# Mutating a minibinder against sigma-E factor

The starting design is a 74-residue minibinder modelled against RNA polymerase sigma-E factor from Actinomycetes.

Target, possibly one domain of the protein: MKEQGRESFEQWARTRQQALVRTAYLVTGDFHRAEDLVQEALVTVATRWDVLRDGNPDAWVRTVVYRGNVSWWRKHRREVTRAETPERPERPGGAGTPDGQAAALVRGGLADALLLLTQKQRAVLMLRFAEDLSVAEAADVLGVSTGTVKKQTSVALARLREVAPELRDLLEEVR

Starting design: MNEREKRAVDRIKNAKPGESFVFGELIYRRYKDYSTIYDRDIGRERKAPATADGKLKMILYLAMSIAWKRRLAQ

The binder's second helix lies across a largely helical surface. Its Leu56, Ile59, Leu60 and Ala63 meet a nonpolar patch that includes target Leu110, Leu114, Phe129, Leu167 and Leu171. Farther along, binder Met64 and Trp68 sit against the target helix bearing Arg22. Binder Asp39, Lys57 and Arg70 form salt bridges with target Arg22, Asp132 and Asp112, respectively.

All structures and binding changes here are computed predictions, not experimental observations. Each variant is made from, and compared with, the best design so far, called the working design.

## D41E and I42L

In simulations of the complex, the D41E/I42L variant binds about as favorably as the working design. In this binder loop, Asp41 only grazes target Gln18, while the longer Glu41 hydrogen-bonds to it. Leu42 extends isoleucine's contact with target Ala19 to Gln18 and Arg22. Binder Arg71 loses target Phe31, which may offset the gains. Neither mutation is kept.

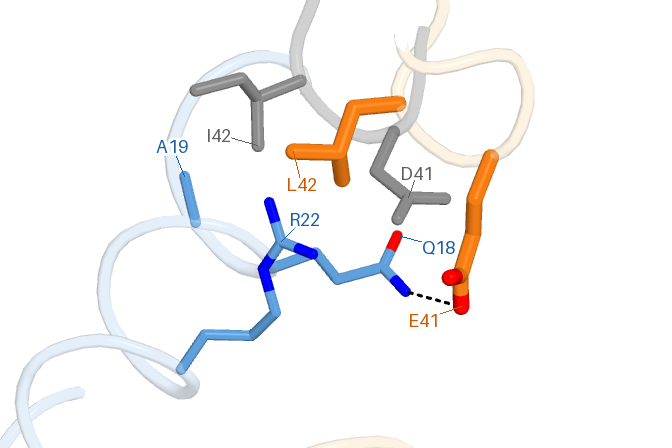
I42L and D41E beside target Gln18, Ala19 and Arg22, with old side chains gray, new ones orange and target residues blue. In every panel, a dashed line is a polar contact in that particular model; the description keeps to bonds found in a majority of the models.

## D53W and L60M

With D53W and L60M included, the binder is predicted to track the working design closely. On the second helix, Trp53 rests against target Phe129 and Val174, where aspartate makes little contact. Flexible Met60 keeps leucine's contact with target Phe129 and also reaches Leu114, Leu125 and Leu160. The extra nonpolar contact brings no clear benefit, and both are left behind.

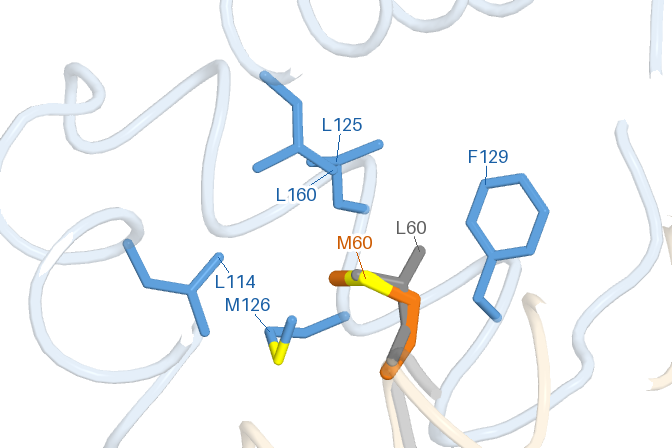
L60M with target Leu114, Leu125, Met126, Phe129 and Leu160.

## E5Q and A52D

For E5Q with A52D, the computed call is far worse. Glu5, on the binder's first helix, originally skims target residues 108–111, and Ala52, on the second, lies against target Glu173. The variant cannot be placed reliably, so its contacts are unknown. Repulsion between Asp52 and that glutamate is plausible, though the mutations are not separated.

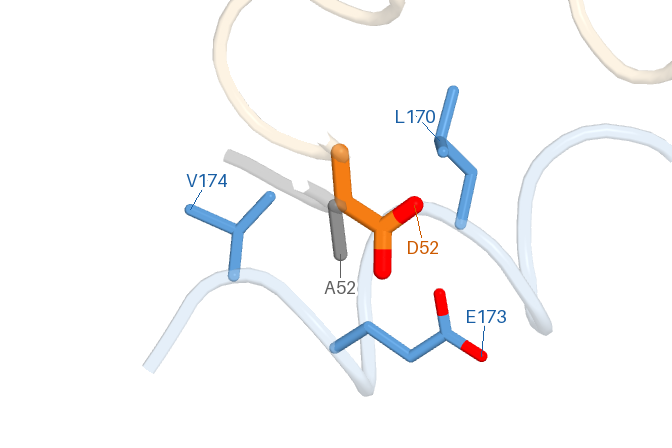
A52D with target Leu170, Glu173 and Val174.

## I42Y and A63W

Per the model, binding after I42Y and A63W moves downward. Tyr42 touches target Ala19 just as isoleucine does. Trp63 keeps alanine's contacts with target Leu110 and Leu114 and adds Leu160, Ala164 and Leu167. These contacts do not explain the decline, although a bulky ring might keep the helix from seating comfortably.

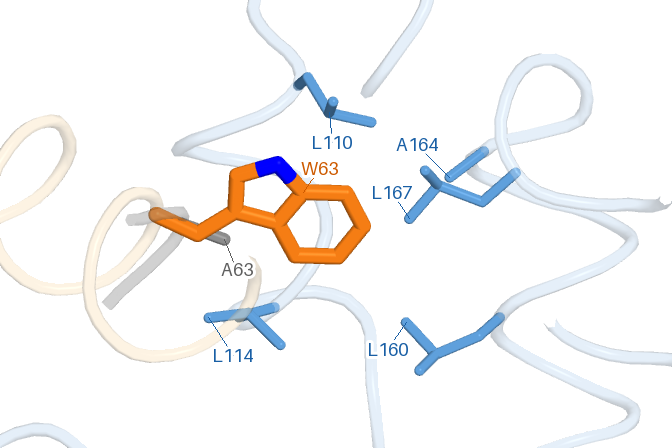
A63W with target Leu110, Leu114, Leu160, Ala164 and Leu167.

## I42A and Y61F

I42A and Y61F on the binder bring predicted binding down. Shortening loop residue 42 gives up most of its contact with target Ala19. On the second helix, Phe61 lacks the hydroxyl of Tyr61, and the hydrogen bond to target Arg22 disappears with nothing lasting in its place. Either loss could contribute.

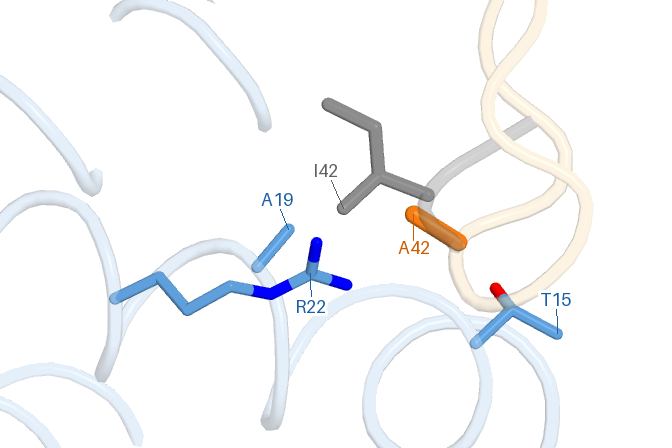
I42A with target Thr15, Ala19 and Arg22.

## L60Y and M64D

Simulated with the target, the L60Y/M64D variant binds far less favorably than the working design. Leu60 ordinarily meets target Phe129, and Met64 lies against target Arg22, Leu26 and Met126. No dependable pose emerges. Tyrosine may crowd a nonpolar site, while aspartate, short and poorly suited to helices, may bury a charge without reaching a partner.

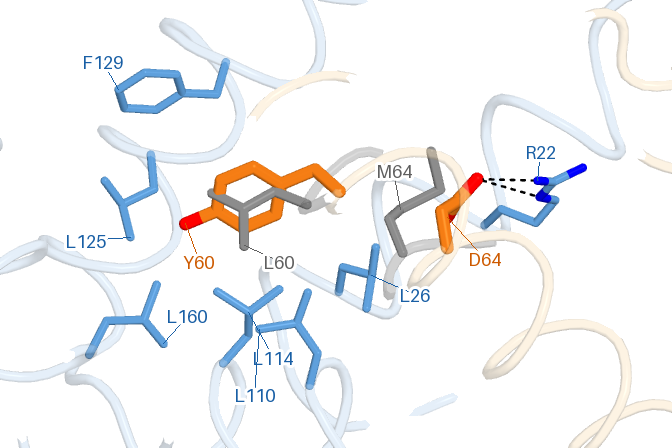
L60Y and M64D with target Arg22, Leu26, Leu110, Leu114, Leu125, Phe129 and Leu160.

## N2T and K13I

Carrying N2T and K13I, the binder is expected to perform about as well as the working design. Thr2, near the N-terminus, loses asparagine's hydrogen bond to the backbone of target Gly108. Ile13, on the first helix, trades lysine's bond to the target Glu166 backbone for a faint touch on Leu167 and Leu170. Both bonds appear dispensable in this design, which stays unchanged.

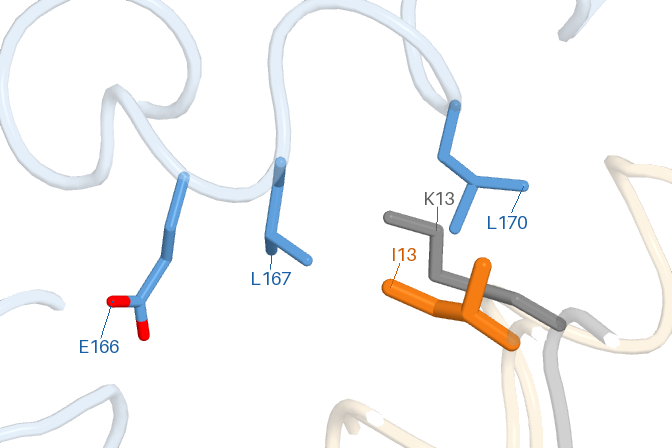
K13I with target Glu166, Leu167 and Leu170.

## A63Y and W68S

The predicted call on A63Y with W68S is worse. Tyr63 keeps target Leu110 but loses Leu114. Trp68 covers target Val21, Arg22, Tyr25 and Phe31, whereas little Ser68 reaches only Arg22, with a hydrogen bond. Binder Leu72 picks up target Phe31, and binder Ile66 leaves target Ala111. Lost aromatic coverage could matter, as could placing a large ring at 63 again.

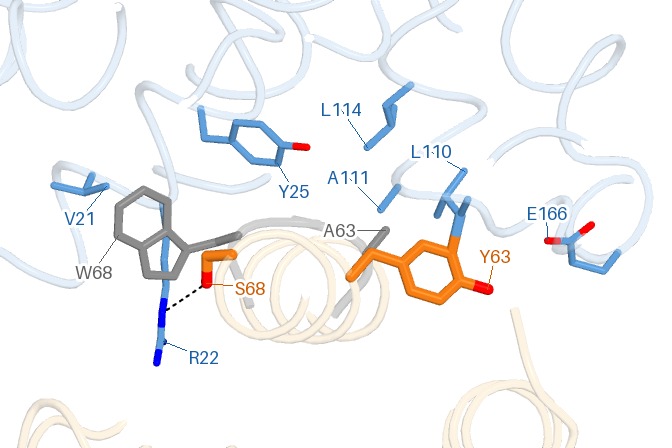
W68S and A63Y with target Val21, Arg22, Tyr25, Leu110, Ala111, Leu114 and Glu166.

## D41E and M64E

After D41E and M64E, modelled binding moves sharply upward. Glu41 forms a salt bridge with target Arg22, replacing aspartate's slight contact with Gln18. Glu64 keeps methionine's contacts with target Arg22 and Leu26, gives up Met126 and hydrogen-bonds to Thr23. Glutamate seems long enough to cover this surface while delivering a polar tip.

Elsewhere, binder Met1 engages target Gly108 and Leu110, while binder Arg46 and Tyr61 lose their hydrogen bonds to target Ala130 and Arg22. D41E brought no net gain alongside I42L, which points toward Glu64 or the combination without settling the matter. Both mutations enter the working design.

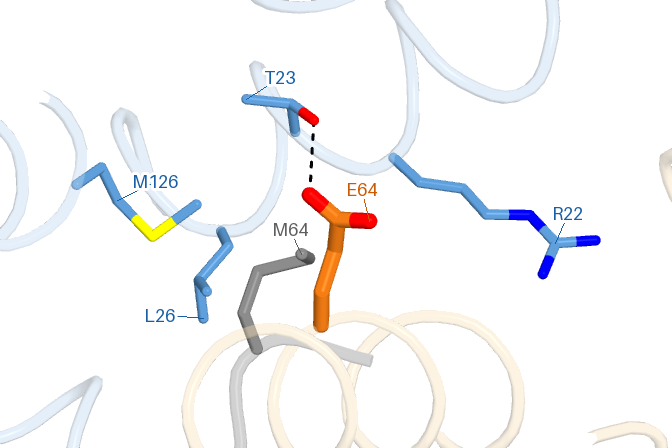
M64E with target Arg22, Thr23, Leu26 and Met126.

## K13E and E64A

K13E and E64A together send predicted binding far down. Ala64 cannot hydrogen-bond to target Thr23 and only brushes Arg22 and Leu26. Binder Lys13, which now bridges to target Asp169 as well as bonding to the Glu166 backbone, loses both links as glutamate and rests on Leu170. Binder Met1 also lets go of target Gly108 and Leu110. The result fits a role for Glu64, but reversing a charge beside acidic residues could be costly too.

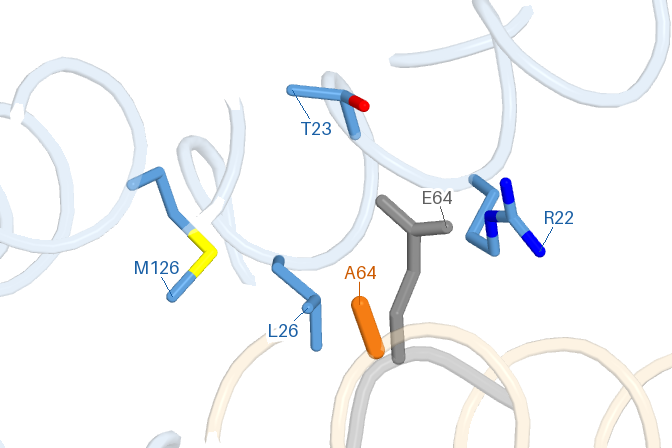
E64A with target Arg22, Thr23, Leu26 and Met126.

## M1E and D53S

In simulation, the M1E/D53S variant binds much less favorably than the working design. Met1 makes a backbone hydrogen bond with target Gly108 and lies against Leu110 and Glu166; Glu1 holds none of these. Ser53 retains little of Asp53's current contact with target Phe129, and binder Lys13 loses its bridge to target Asp169. An acidic side chain may be unwelcome near target Glu166, loosening the binder's N-terminus, though Ser53 may share the cost.

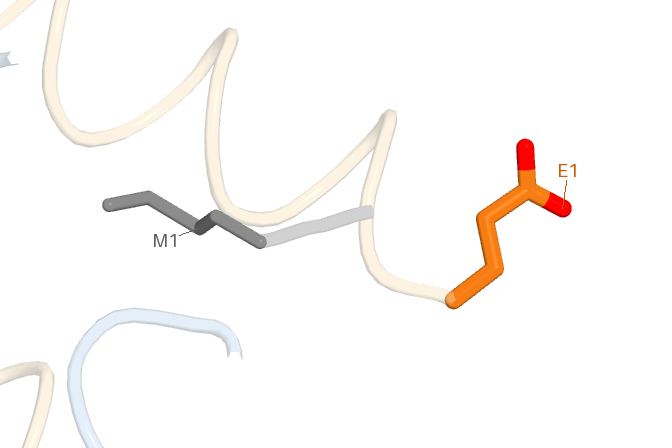
M1E, with the old binder laid onto the new pose and no target residue close enough to draw.

## D53W and I66F

With D53W and I66F in place, the binder is predicted to underperform the working design. Trp53 broadens the contact with target Phe129 to include Arg128 and Val174. Later in the same helix, Ile66 sits against target Leu110 and Ala111, but Phe66 finds no stable partner. Since Trp53 was tolerated in an earlier background, the lost fit at 66 is the likelier cause.

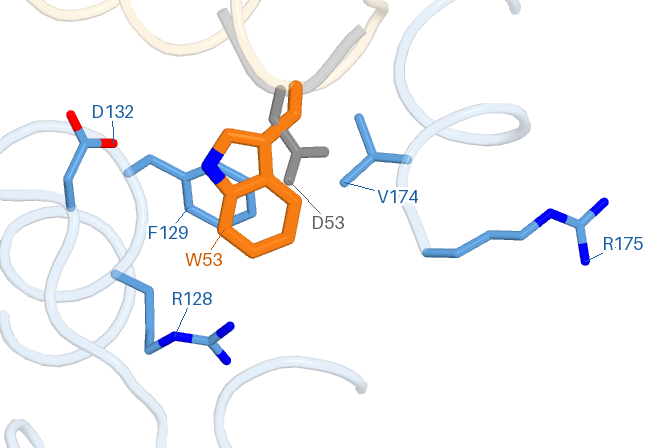
D53W with target Arg128, Phe129, Asp132, Val174 and Arg175.

## D39L and L56Y

For D39L with L56Y, the model's call is far worse. Asp39, on the binder's third strand, normally pairs with target Arg22, and Leu56 nestles among target Phe129, Leu171 and Val174. The variant's placement is too uncertain to read. Leucine cannot supply the salt bridge, and tyrosine may be too large and polar for the site at 56.

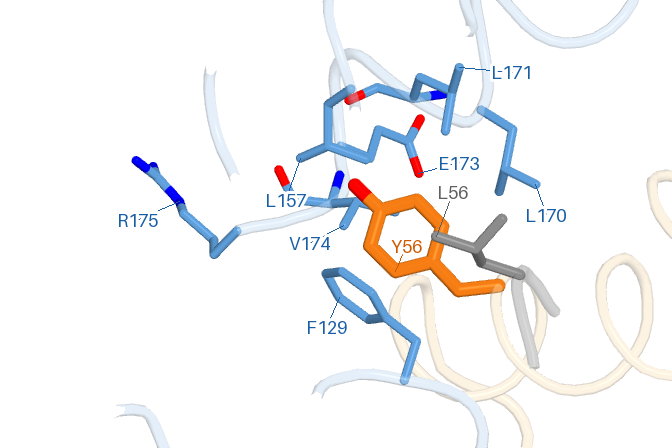
L56Y laid onto the earlier design's pose, with target Phe129, Leu157, Leu170, Leu171, Glu173, Val174 and Arg175.

## R46N and Y61L

Per the model, R46N and Y61L move binding upward. By now Arg46, on the fourth strand, only skims target Ala19 and Thr23, and Tyr61 rests on target Ala130 and bonds to its backbone. Neither replacement keeps a persistent target contact, so direct interactions do not explain the gain. It may come from a small resettling, as binder Asp53 gains a hydrogen bond to the target Arg175 backbone and binder Leu60 reaches target Leu125. Both mutations join the working design.

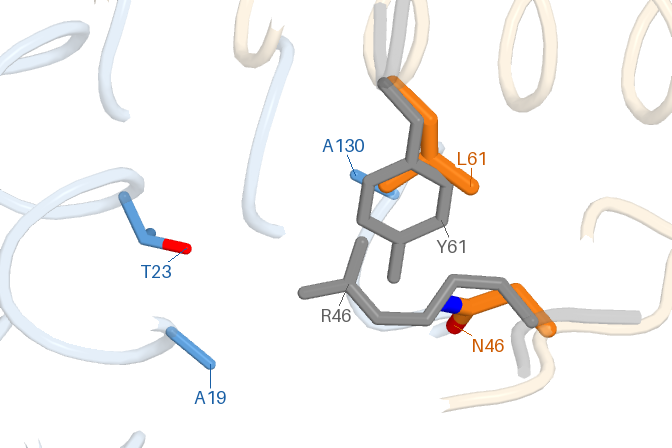
Y61L and R46N with target Ala19, Thr23 and Ala130.

## R44H and L62M

R44H and L62M on the binder leave predicted binding flat. His44, on the fourth strand, removes a positive charge near target Arg62 but also gives up contact with Ala19. Binder Met62 touches target Leu110 more lightly than leucine does. Reduced repulsion and reduced packing may cancel, and neither mutation is retained.

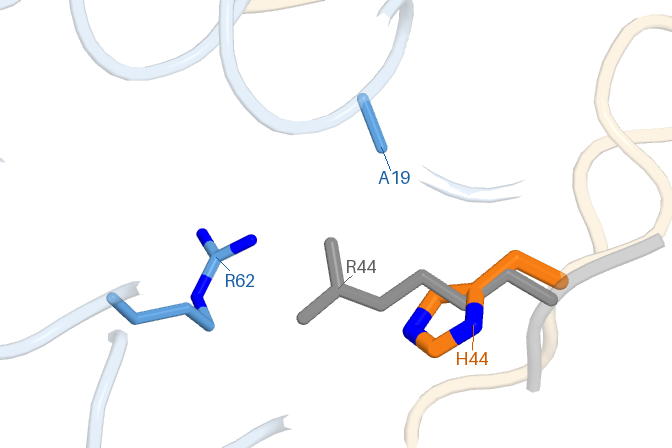
R44H with target Ala19 and Arg62.

## I42T and D53E

The simulated I42T/D53E variant binds about as favorably as the working design. Thr42, branched like isoleucine, preserves contact with target Gln18 and Ala19 and adds Arg22. Glu53 stays against target Phe129, exchanging the bond to the Arg175 backbone for contact with Val174. These modest changes appear tolerated but are not carried forward.

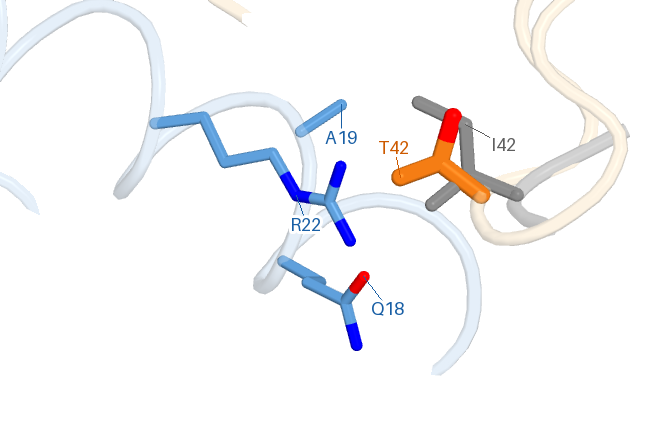
I42T with target Gln18, Ala19 and Arg22.

## L56Q and W68L

Once L56Q and W68L are included, the binder is expected to fall far behind the working design. No trustworthy pose remains. Gln56 would put a polar amide where leucine meets target Phe129, Leu171 and Val174. Leu68 would offer less surface than tryptophan to target Gln18, Val21, Arg22 and Phe31. A pose survived with serine at 68, so suspicion leans toward position 56, without proof.

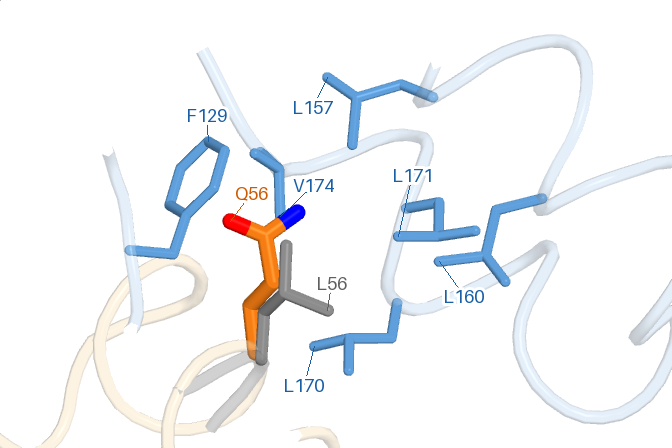
L56Q laid onto the earlier design's pose, with target Phe129, Leu157, Leu160, Leu170, Leu171 and Val174.

## E41R and R44Y

The computed call on E41R with R44Y is worse. Arg41 replaces the salt bridge to target Arg22 with neighboring positive charges. Tyr44 leaves target Ala19, leans on Arg16 and hydrogen-bonds to Arg62, which previously faced another arginine. That exchange looks helpful, making the charge reversal at 41 the more probable liability, though binder Leu60 also loses target Leu125.

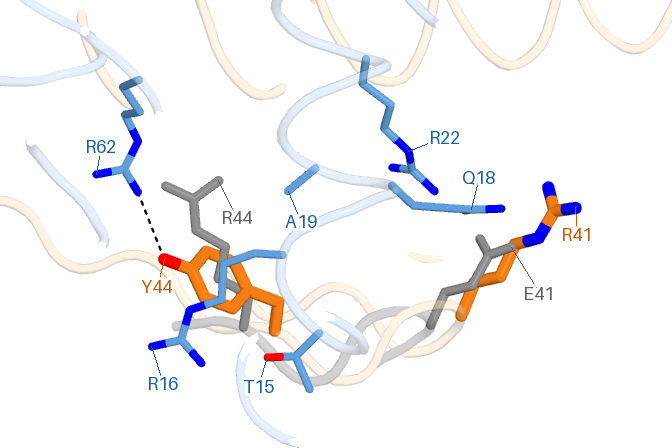
R44Y and E41R with target Thr15, Arg16, Gln18, Ala19, Arg22 and Arg62.

## The final design

The best design carries D41E, R46N, Y61L and M64E. It is predicted to bind far better than the start, with a confidently modelled interface.

Final design: MNEREKRAVDRIKNAKPGESFVFGELIYRRYKDYSTIYDREIGRENKAPATADGKLKMILLLAESIAWKRRLAQ

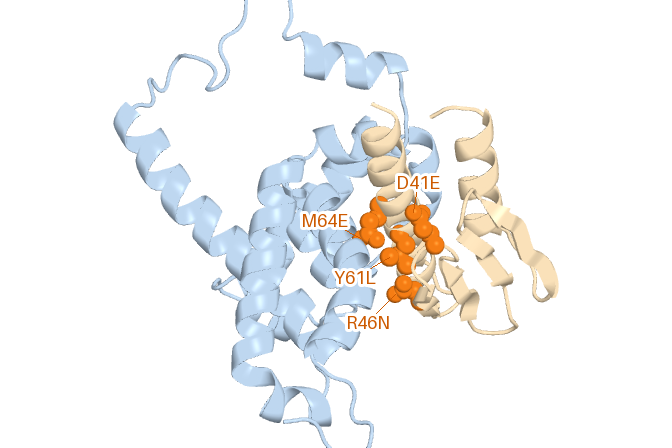
The whole final complex, with the target pale blue, the binder pale orange and side chains that differ from the start as orange spheres.

## What this target wants

The predictions favor a helix with aliphatic side chains along the target's nonpolar patch, though paired mutations make each position's role an inference. Binder Leu56 fits among target Phe129, Leu171 and Val174, with leucine or methionine at 60, small Ala63 by target Leu110 and Leu114, and Ile66 by target Leu110 and Ala111. Trp68 supplies broad aromatic cover from target Val21 to Phe31.

Around target Arg22, they favor acidic binder residues: Asp39 and Glu41 for salt bridges, and Glu64 to lie along the surface and reach target Thr23. Near target Glu166 and Asp169, the favored design keeps Met1 and Lys13. Binder positions 46 and 61 need no direct contact, and 42, 44 and 53 accept some variation.

The predictions disfavor variants with large rings at 56, 60, 63 or 66, glutamine at 56, shorter side chains at 64 or 68, positive charge at 41, or acids at 1, 13 or 52 facing the target's own acidic residues. Extra contacts alone do not reliably improve predicted binding; matching size and charge to each site appears to matter more.